Client: The target is the DNA binding domain of 6-O-methylguanine DNA methyltransferase from Corynebacterium: MSSPELADRVLAIVARIPRGQVMTYGEVGAEAGCGPRQVGRIMRECGSEVAWWRVVRADGSSALAERARPHWLADGLPMRGERVDLRSLGPESPE
The starting binder is a nanobody, numbered straight through from its first residue: QVQLVESGGGLVQAGGSLRLSCAVSGRVLAGSVYGWFRQAPGKEREFVATITRILGKTLYADSVKGRFTISRDTAKNMVFLQMNSLKIEDTALYYCAVTRRGSGGARTNPSSYAYWGQGTQVTVSS

Modelled complex:
Amino acid sequence: MSSPELADRVLAIVARIPRGQVMTYGEVGAEAGCGPRQVGRIMRECGSEVAWWRVVRADGSSALAERARPHWLADGLPMRGERVDLRSLGPESPE
Amino acid sequence: QVQLVESGGGLVQAGGSLRLSCAVSGRVLAGSVYGWFRQAPGKEREFVATITRILGKTLYADSVKGRFTISRDTAKNMVFLQMNSLKIEDTALYYCAVTRRGSGGARTNPSSYAYWGQGTQVTVSS
């Protein structure tokens, strides 16, 4: 499934992440039909044309955190140290 | 906060069909997944079907493949489960659910879901 069609699906998903939200590599993979490692490879190879900073690790971190941080702040994302604070987003119980 | 309300359960003859509905209120994140689960008396809650929000990618338990279809209506904020060729073994309380933020795509495990409906009973008779 490392086909051009898979890469197109991954990039289309990332392009649809609203400002102020993020998805994890696993969440993108669930949409695209592949694993998080394969999402990561596609993002490294093809992700420069989309809002790549909106895809993060499960703990809110990124290998590109230094480059992502200005984008995260501009998006209004809640931060915890050098990470996006995933606990402050979404339909999870606030407590 | 997300709330879910299931409807459409009931008594049906084996071989028959039912369509379950789930009304979702509140804001569901792009990375979240909708799921149907079921629990029969004396058994653990088990995965039935899931559908993703952006591309509508589906996944089914082996026991229901080819008989059940999950779908969603994004405009009405509704999730559905069409159940055909029902068997006595399908008798259960059926739950609609939404994954917690950051679940990592683990969508068949009930522990990955943050919000649940109250359930709707499906009873299949011979």
């Amino acid at each position: 499934m490392s086909s051009p069609e898979l890469a197109d699906r991954v990039l289309a998903i990332v392009a649809r992440i609203p400002r102020g939200q993020v998805m994890t590599y696993g969440e993108v993979g669930a949409e695209a039909g592949c694993g998080p490692r394969q999402v990561g490879r596609i993002m490294r190879e093809c992700g420069s044309e989309v809002a790549w900073w909106r895809v993060v690790r499960a703990d809110g971190s990124s290998a590109l955190a230094e480059r992502a941080r200005p984008h995260w702040l501009a998006d209004g994302l809640p931060m915890r140290g050098e990470r996006v604070d995933l606990r402050s987003l979404g339909p999870e119980s606030p407590e | 906060q997300v709330q879910l309300v299931e409807s459409g359960g009931g008594l049906v003859q084996a071989g028959g069909s039912l369509r379950l509905s789930c009304a979702v209120s509140g804001r569901v994140l792009a990375g979240s997944v909708y799921g149907w689960f079921r629990q029969a008396p004396g058994k653990e809650r088990e995965f039935v079907a899931t559908i993703t929000r952006i591309l509508g990618k589906t996944l089914y338990a082996d026991s229901v493949k080819g008989r059940f279809t999950i779908s969603r209506d994004t405009a009405k904020n509704m999730v559905f489960l069409q159940m055909n060729s029902l068997k006595i073994e399908d008798t259960a309380l059926y739950y609609c659910a939404v994954t917690r933020r950051g679940s990592g795509g683990a969508r068949t495990n009930p522990s990955s879901y943050a919000y649940w409906g109250q359930g709707t009973q499906v009873t299949v008779s011979s």
All structures and binding effects here are computed by a model; nothing has been measured in an assay.

If the Thr52Lys and Gly102Lys variant were made, would it lose grip on the target? Position 52 is in CDR2, position 102 in CDR3.

Consultant: Yes, its grip is predicted to loosen greatly, so the parent sequence stays. In the parent, binder Thr52 hydrogen-bonds to and packs against target Glu31, while the backbone of Gly102 hydrogen-bonds to target Glu27. With both lysines, the model no longer settles on a trustworthy placement. Lysine's charge should suit those glutamates, so charge does not explain the loss; the extra bulk may.

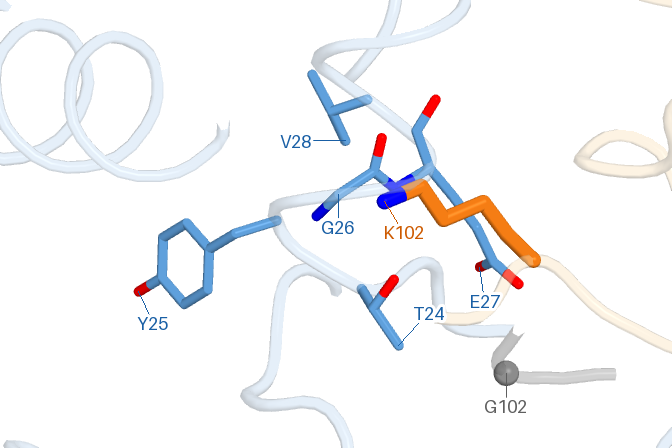
Close-up of Gly102Lys, laid onto the earlier design's pose near target Gly26 and Glu27, with the old side chain gray, the new one orange and the target blue. Only one of the repeated predictions is pictured each time, with dashes for its possible hydrogen bonds; the text goes by what most predictions agree on, which may be fewer bonds.

Client: Suppose Leu29Asn in CDR1, Ile54Arg in CDR2 and Ser103His in CDR3 were introduced into the binder together. What would happen to its binding?

Consultant: It would probably weaken a great deal, by prediction, and the parent sequence is kept. Leu29 packs against target Gln21, Leu89, Gly90 and Pro91. Ile54 covers target Ile13, Arg16, Met23 and Glu31, and its backbone bonds to Glu31; the backbone of Ser103 bonds to target Glu27. The modelled variant has no dependable pose. A likely contributor is polarity: two greasy side chains become polar, and Arg54 would bring positive charge towards target Arg16.

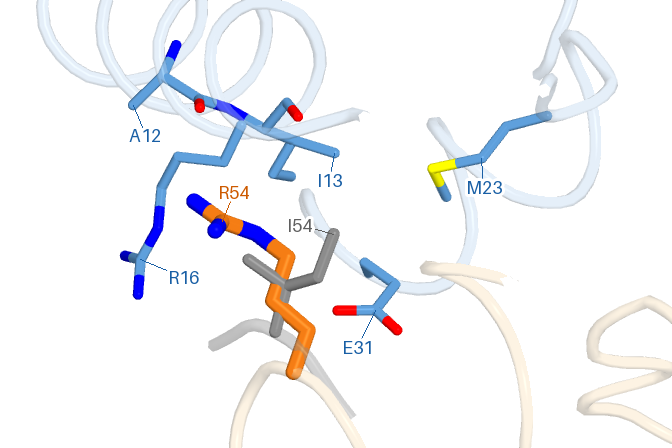
Close-up of Ile54Arg, with target Ile13, Arg16, Met23 and Glu31.

Client: Does the pair Ile54Leu and Lys57Arg, both in CDR2, make this binder a weaker binder of the target?

Consultant: No, a stronger one, according to the predictions, and both substitutions are carried forward. Leu54 keeps its backbone bond to target Glu31 and packs on Arg16 and Glu31, but gives up Ile13 and Met23. Arg57 still packs on target Gly33, with the like charge of target Arg9 nearby. Elsewhere, binder Thr52 now reaches target Ala30, while Arg107 loses a side-chain bond to that residue's backbone. Both changes preserve chemical character, but the contacts do not account for the gain.

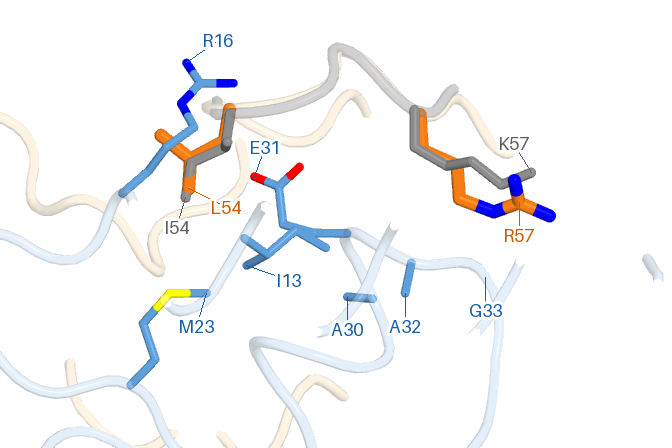
Close-up of Ile54Leu and Lys57Arg, with target Arg16, Glu31 and Gly33.

Client: If the Thr52Leu and Tyr115Phe variant were made, would it lose grip on the target? These sit in CDR2 and late CDR3.

Consultant: Yes, the model expects its grip to loosen severely, and the parent sequence is unchanged. Thr52 packs on target Ala30 and Glu31 and hydrogen-bonds to Glu31. The Tyr115 side chain bonds to the backbone of target Pro91 and Glu92 and packs on Pro91. No reliable arrangement emerges for the variant. Phenylalanine has no hydroxyl with which to make tyrosine's bonds, a plausible cost, though Leu52's share cannot be separated.

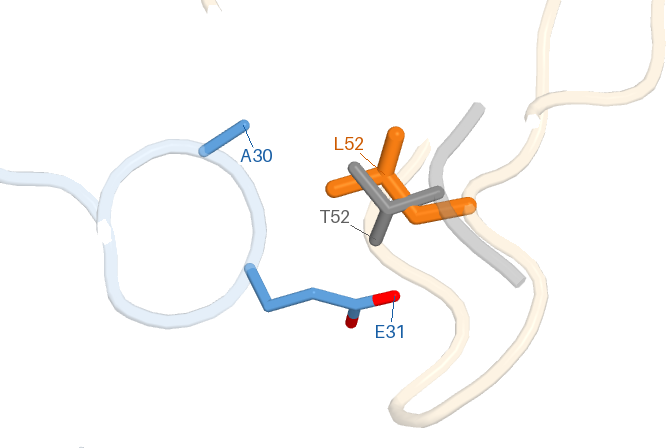
Close-up of Thr52Leu, with target Ala30 and Glu31.

Client: Suppose Leu29Thr in CDR1 and Arg57His in CDR2 were introduced into the binder. What would happen to its binding?

Consultant: It would probably weaken, the predictions say, so neither is adopted. Leu29 packs on target Gln21; Thr29 only grazes Gln21 and Leu89. Arg57 packs on target Gly33, while His57 makes just slight contact with Ala30, Glu31 and Gly33. Binder Leu55 gains target Arg16 and Arg107 regains its bond to the backbone of Ala30, but Arg53 loses its backbone bond to Glu31 and Tyr115 its packing on Pro91. Shorter side chains with less reach probably contribute.

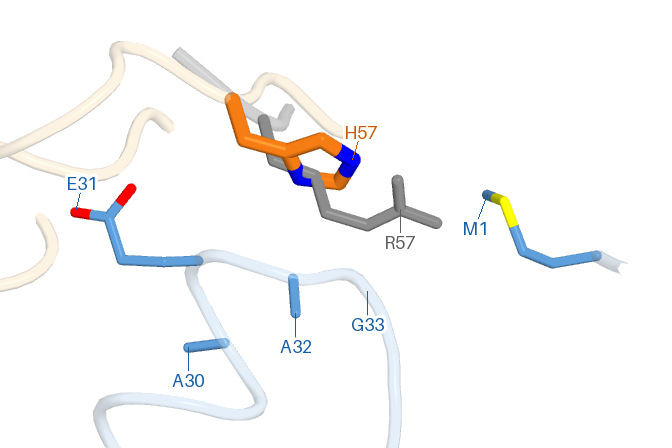
Close-up of Arg57His, with target Ala30, Glu31 and Gly33.

Client: Does the CDR2 pair Arg53Trp and Leu55Val make this binder a weaker binder of the target?

Consultant: No, a stronger one in the model's ranking, and both join the parent sequence. Trp53 keeps the backbone bond to target Glu31 that Arg53 made. Val55 also keeps its backbone bond to Glu31 and packs there, but no longer reaches target Ile13. Neighboring Leu54 adds a backbone bond to target Arg16. That extra bond may help, though the contacts do not show which substitution matters more.

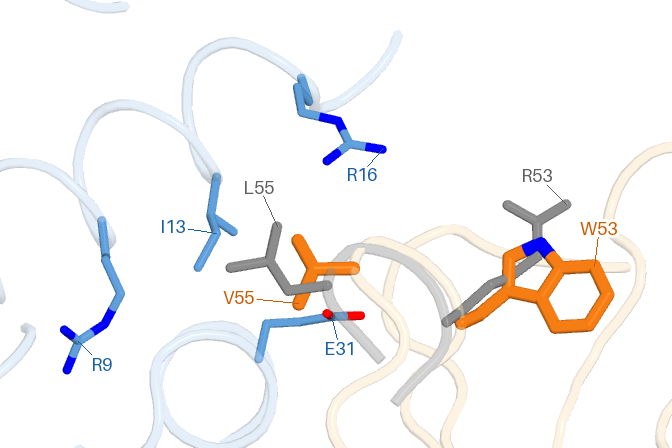
Close-up of Arg53Trp and Leu55Val, with target Ile13, Arg16 and Glu31.

Client: If the variant with Leu29Ile in CDR1, Thr52Ala in CDR2 and Val98Leu in CDR3 were made, would it lose grip on the target?

Consultant: No, its predicted grip stays about the same, and the parent sequence is retained. Ile29 packs on target Gly90 just as Leu29 does. Ala52 still packs on target Glu31 but loses the hydrogen bond there and the contact with Ala30. Leu98 packs on target Pro91, which Val98 only grazes. Binder Arg27 also packs on Pro91 and forms a backbone bond with it, and Val2 packs on target Glu92. Gains around Pro91 may offset the loss at Glu31.

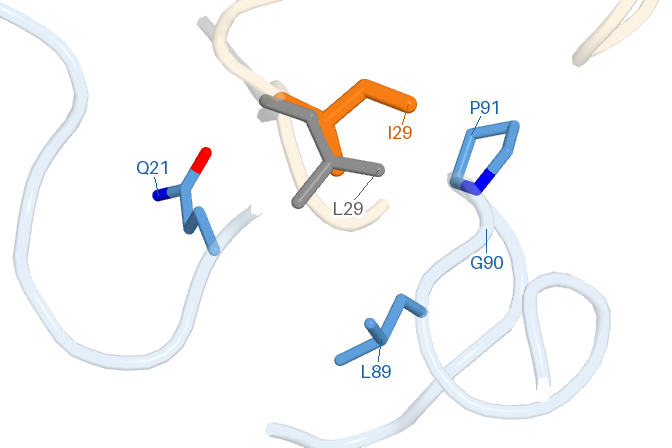
Close-up of Leu29Ile, with target Gln21, Leu89, Gly90 and Pro91.

Client: Suppose Leu29His in CDR1 and Val55Lys in CDR2 were introduced into the binder. What would happen to its binding?

Consultant: It would probably weaken sharply, on the model's account, and the substitutions are dropped. His29 still packs on target Gly90. Lys55 retains both the packing and the backbone bond at target Glu31, but now sits close to target Arg16. Binder Arg101 gains packing on Pro91, while Trp53 loses its backbone bond to Glu31. Repulsion between Lys55 and Arg16 is a reasonable inference for part of the loss.

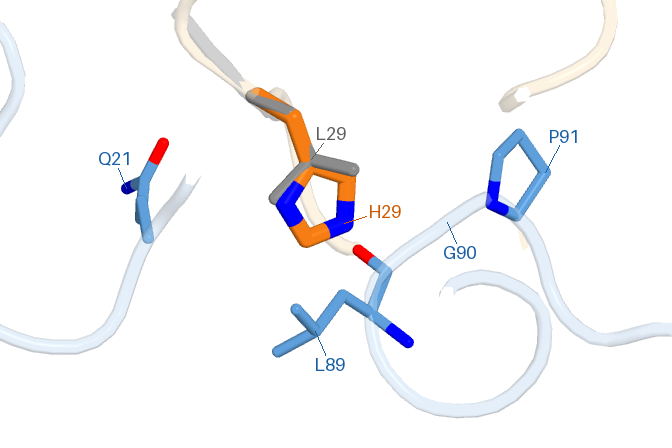
Close-up of Leu29His, with target Gln21, Leu89, Gly90 and Pro91.

Client: Does combining Gly31Lys in CDR1 with Ala114Phe in CDR3 make this binder a weaker binder of the target?

Consultant: Yes, far weaker by prediction, so the parent sequence stands. Gly31 lightly meets target Met23 and Glu27, and Ala114 lightly meets target Pro94. With the replacements, the modelled complex loses any well-defined pose. Lys31 would have a suitable charge for Glu27, so size is the likelier problem: two very small residues become large ones.

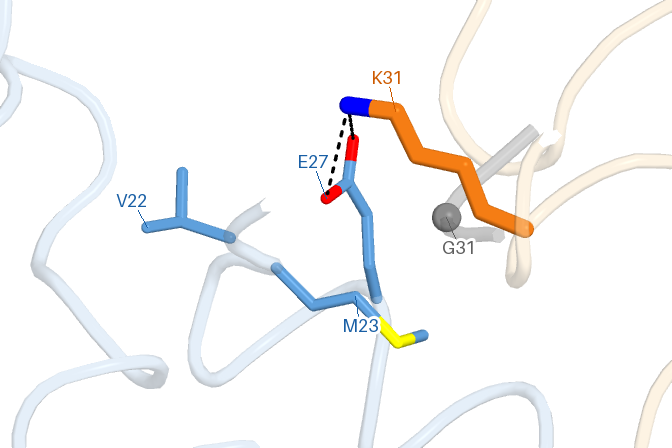
Close-up of Gly31Lys, with target Val22, Met23 and Glu27.

Client: If the Val28Ser and Thr52Tyr variant were made, would it lose grip on the target? The first position is in CDR1, the second in CDR2.

Consultant: Yes, its grip is expected to loosen markedly, and the parent sequence is not replaced. Val28 has a faint contact with target Gln21 that Ser28 does not hold. Tyr52 still packs on target Ala30 and Glu31 but loses threonine's hydrogen bond to Glu31. Arg101 gains packing on Pro91, yet Leu29 leaves Gly90, Trp53 loses its backbone bond to Glu31, and Leu54 stops packing there. Tyrosine's bulk may disturb its neighbors.

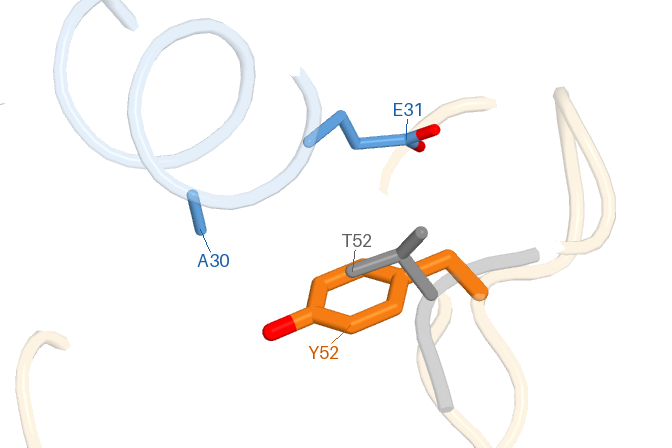
Close-up of Thr52Tyr, with target Ala30 and Glu31.

Client: Suppose Leu29Lys in CDR1 and Gly56Glu in CDR2 were introduced into the binder. What would happen to its binding?

Consultant: It would probably weaken substantially, if the model is right, and neither is kept. Lys29 packs on target Gly90 and adds Pro91, so its listed contacts are no poorer than leucine's. Glu56, like Gly56, only brushes target Glu31. The contacts therefore explain little; replacing glycine with a much larger side chain may carry a cost they do not show.

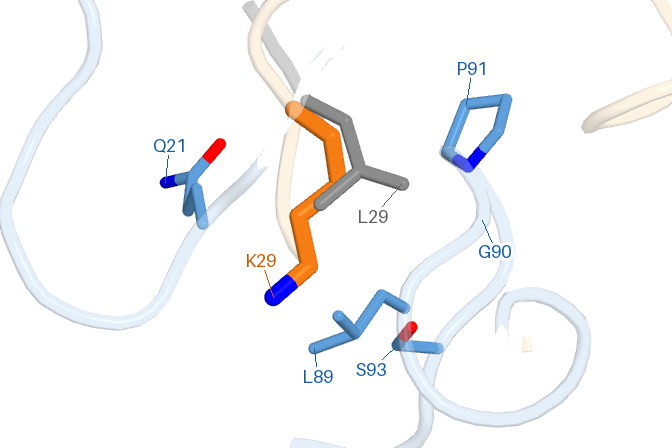
Close-up of Leu29Lys, with target Gln21, Leu89, Gly90 and Pro91.

Client: Does the set Thr52Val and Leu54Val in CDR2, with Gly102Asn in CDR3, make this binder a weaker binder of the target?

Consultant: Yes, much weaker in the predictions, and the parent sequence remains. Thr52 packs on target Ala30 and Glu31 and hydrogen-bonds to Glu31. Leu54 packs on target Arg16, Met23 and Glu31, with backbone bonds to Arg16 and Glu31. Gly102 has a light touch on target Ala58. The variant yields no pose worth interpreting. Valine is smaller than leucine, so thinner packing at position 54 may contribute, but the three changes cannot be separated.

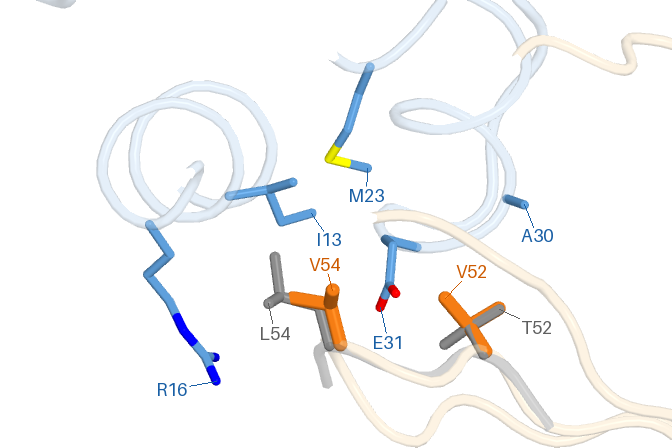
Close-up of Thr52Val and Leu54Val, laid onto the earlier design's pose, with target Arg16, Met23, Ala30 and Glu31.

Client: If the CDR1 variant Arg27Ala and Ala30Gly were made, would it lose grip on the target?

Consultant: Yes, its grip would loosen, by the model's estimate, so the parent sequence carries on. The Arg27 side chain bonds to the backbone of target Ser88; Ala27 merely skims Pro91. Ala30 packs on target Met23 and makes a backbone bond to Gln21, whereas Gly30 has only weak contact with Met23 and Glu31. Binder Arg101 swaps packing on Leu86 for Pro91. Both replacements are smaller, and their lost reach probably matters.

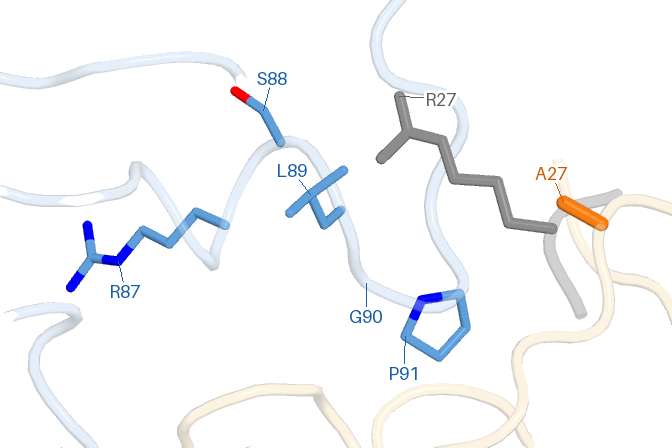
Close-up of Arg27Ala, with target Ser88, Leu89, Gly90 and Pro91.

Client: Suppose Leu54Phe in CDR2 and Ala114Pro in CDR3 were introduced into the binder. What would happen to its binding?

Consultant: It would probably weaken by a wide margin, as modelled, and the parent sequence is left alone. Phe54 keeps its backbone bonds to target Arg16 and Glu31 and packs on both, but loses Met23. Pro114 drops the faint contact with target Pro94. In CDR3, Arg100 takes over from Arg101 the salt bridge to target Glu27 and the side-chain bond to the backbone of Val22; Arg101 also leaves Leu86. Since much of this is an exchange, the contacts only partly explain so large a drop.

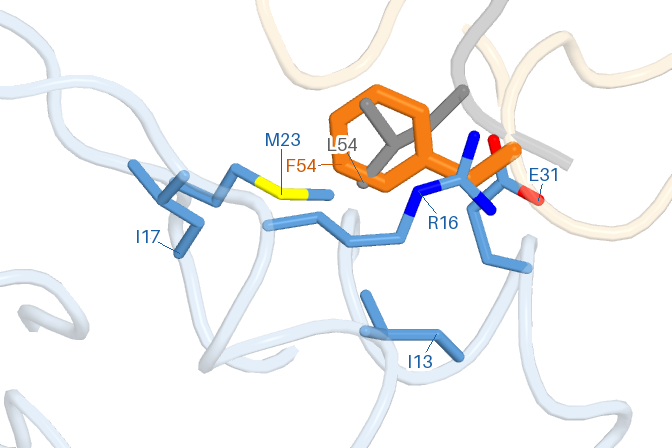
Close-up of Leu54Phe, with target Ile13, Arg16, Met23 and Glu31.

Client: Does the CDR1 pair Ala30Ile and Gly31Asn make this binder a weaker binder of the target?

Consultant: Yes, considerably weaker according to the model, and neither is taken up. Ile30 packs on target Ile17, Pro18 and Met23 but loses the backbone bond to Gln21. Asn31 packs on target Met23 and Glu27 and hydrogen-bonds to Glu27. Arg101 gains Val22, while Leu54 loses its backbone bond to Arg16. The new contacts look favorable, so their number does not explain the result; larger side chains may push the loop out of its preferred place.

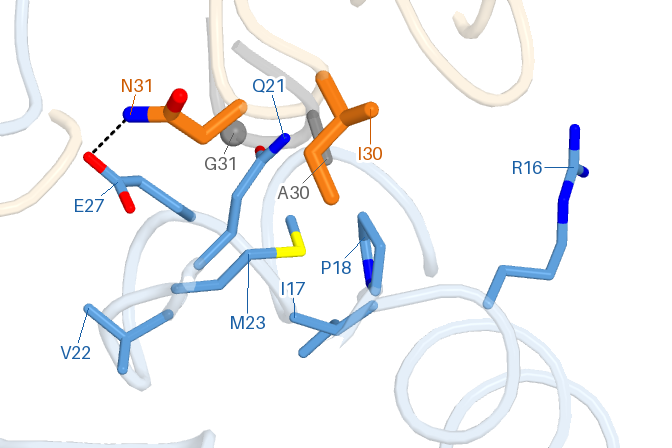
Close-up of Ala30Ile and Gly31Asn, with target Ile17, Pro18, Met23 and Glu27.

Client: If the variant with Leu29Phe in CDR1 and Gly104Ala and Gly105Asp in CDR3 were made, would it lose grip on the target?

Consultant: No, its grip is predicted to tighten, and all three substitutions enter the parent sequence. Phe29 packs on target Gly90, as Leu29 did. Neither CDR3 glycine has a steady target contact, but Ala104 packs on target Glu27 and Asp105 on Pro36. Binder Arg107 also gains packing on Ala30. The added side chains in CDR3 may help by covering more of the target, though Phe29 could share the credit.

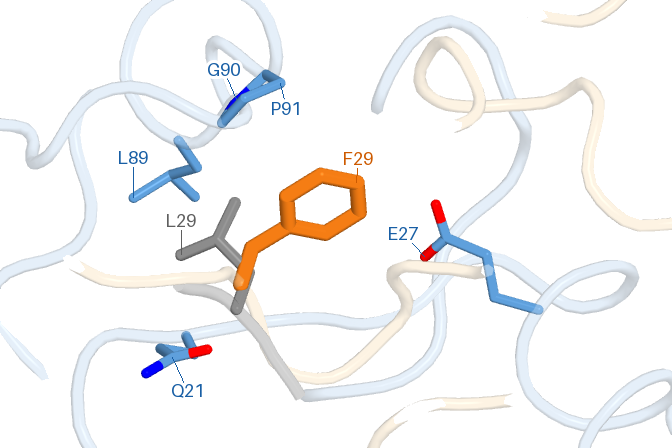
Close-up of Leu29Phe, with target Gln21, Leu89, Gly90 and Pro91.

Client: Suppose Gly31Asn in CDR1 and Arg57Phe in CDR2 were introduced into the binder. What would happen to its binding?

Consultant: It would probably weaken badly, the model suggests, and the parent sequence holds. Asn31 packs on target Met23 and Glu27 and hydrogen-bonds to Glu27. Arg57, despite nearby target Arg9, packs on Glu31, Ala32 and Gly33, and its side chain bonds to the backbone of Glu31 and Ala32. Phe57 only brushes Ala30, Glu31 and Gly33. Ala30, Thr52 and Asp105 of the binder also lose packing on target Met23, Ala30 and Pro36 respectively. Phenylalanine cannot replace arginine's hydrogen bonds, a likely part of the cost.

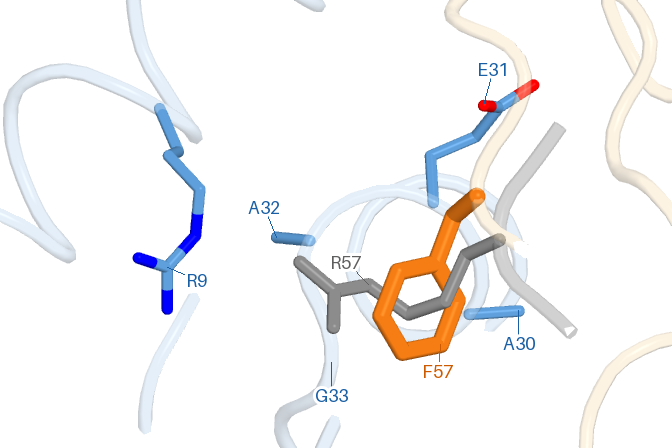
Close-up of Arg57Phe, with target Arg9, Glu31, Ala32 and Gly33.

Client: Does the CDR3 pair Val98Ile and Gly102Pro make this binder a weaker binder of the target?

Consultant: Yes, far weaker, the predictions indicate, so the pair is set aside. Ile98 packs on target Pro91, which Val98 only grazes, and Pro102 packs on target Gly26 and Glu27. Yet Arg101 loses its salt bridge to Glu27 and its side-chain bonds to the backbone of Val22 and Leu89. Arg100 picks up the first two, not the last. Binder Arg72 also comes near target Arg16, where like charges may add a penalty.

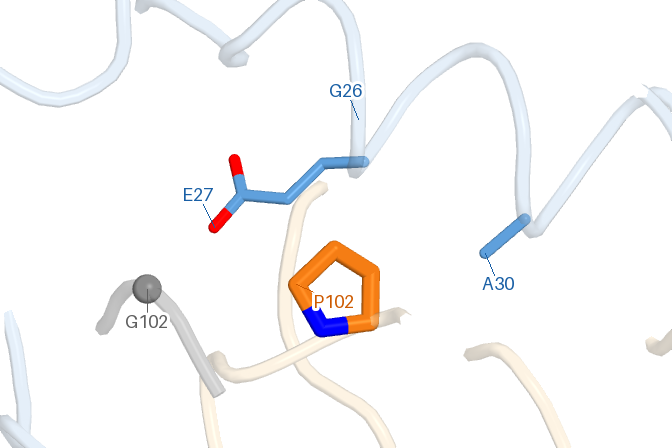
Close-up of Gly102Pro, with the old binder laid onto the new pose, near target Gly26, Glu27 and Ala30.

Client: If the variant with Gly56Lys in CDR2 and Asp105Glu and Tyr115Phe in CDR3 were made, would it lose grip on the target?

Consultant: Yes, its computed grip would loosen dramatically, and the parent sequence is kept. Lys56 only brushes target Glu31, as glycine does. Glu105 loses aspartate's packing on Pro36, while Phe115 still packs on Pro91. Leu54 trades Arg16 for Met23. Arg101 loses its salt bridge to Glu27 and its bond to the backbone of Val22; Arg100 recovers only the salt bridge. Binder Arg72 again approaches target Arg16, and that like charge may contribute.

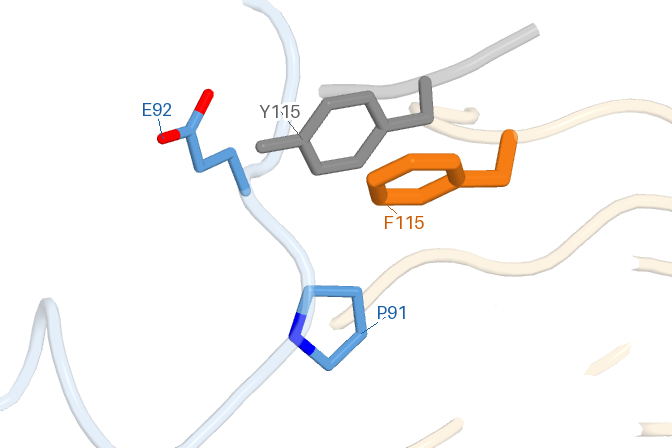
Close-up of Tyr115Phe, with target Pro91 and Glu92.

Client: Which sequence is the overall best, then?

Consultant: The one carrying Leu29Phe, Arg53Trp, Ile54Leu, Leu55Val, Lys57Arg, Gly104Ala and Gly105Asp, predicted to bind far better than the starting nanobody: QVQLVESGGGLVQAGGSLRLSCAVSGRVFAGSVYGWFRQAPGKEREFVATITWLVGRTLYADSVKGRFTISRDTAKNMVFLQMNSLKIEDTALYYCAVTRRGSADARTNPSSYAYWGQGTQVTVSS

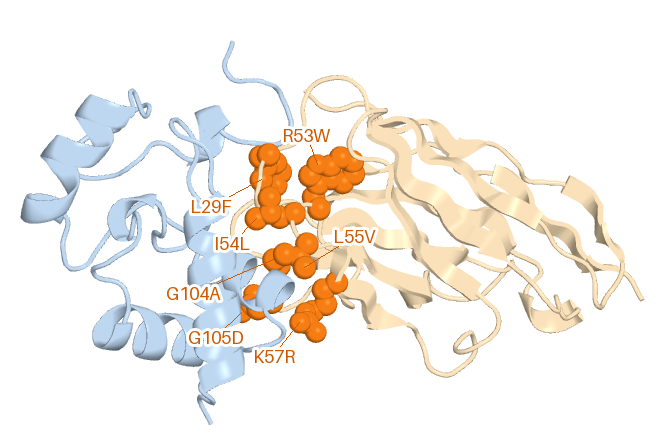
The whole final complex, with the target pale blue, the binder pale orange and the side chains that differ from the start shown as orange spheres.

Client: What does this target want from a binder?

Consultant: In CDR1, the predictions favor a greasy side chain at position 29, beside target Gly90: leucine, isoleucine and phenylalanine all appear in sequences that hold level or improve, while asparagine, threonine, histidine and lysine appear only in losing combinations. They also favor keeping alanine at 30 and glycine at 31.

In CDR2, threonine suits position 52 by target Glu31. Alanine is tolerated in one combination, but larger side chains and valine all fall in losing ones. Positions 53 to 55 work largely through backbone bonds to Glu31, with Trp53, Leu54 and Val55 the favored set. Positive charge at 54 or 55, near target Arg16, is best avoided. Position 57 favors arginine, which can bond to the target's backbone; histidine and phenylalanine both accompany losses.

In CDR3, Arg101 anchors the design through target Glu27 and the backbone of Val22 and Leu89. It is never substituted, so its importance is inferred from its contacts. Ala104 and Asp105 add packing, but they arrive with Phe29, so their separate value is unknown. Tyrosine is favored at 115, as phenylalanine loses in both combinations tried.

Glycine is the safer choice at 56 and 102, where every replacement accompanies a large predicted loss. Most substitutions are tested together, so these are preferences to build on, not proven rules for single positions.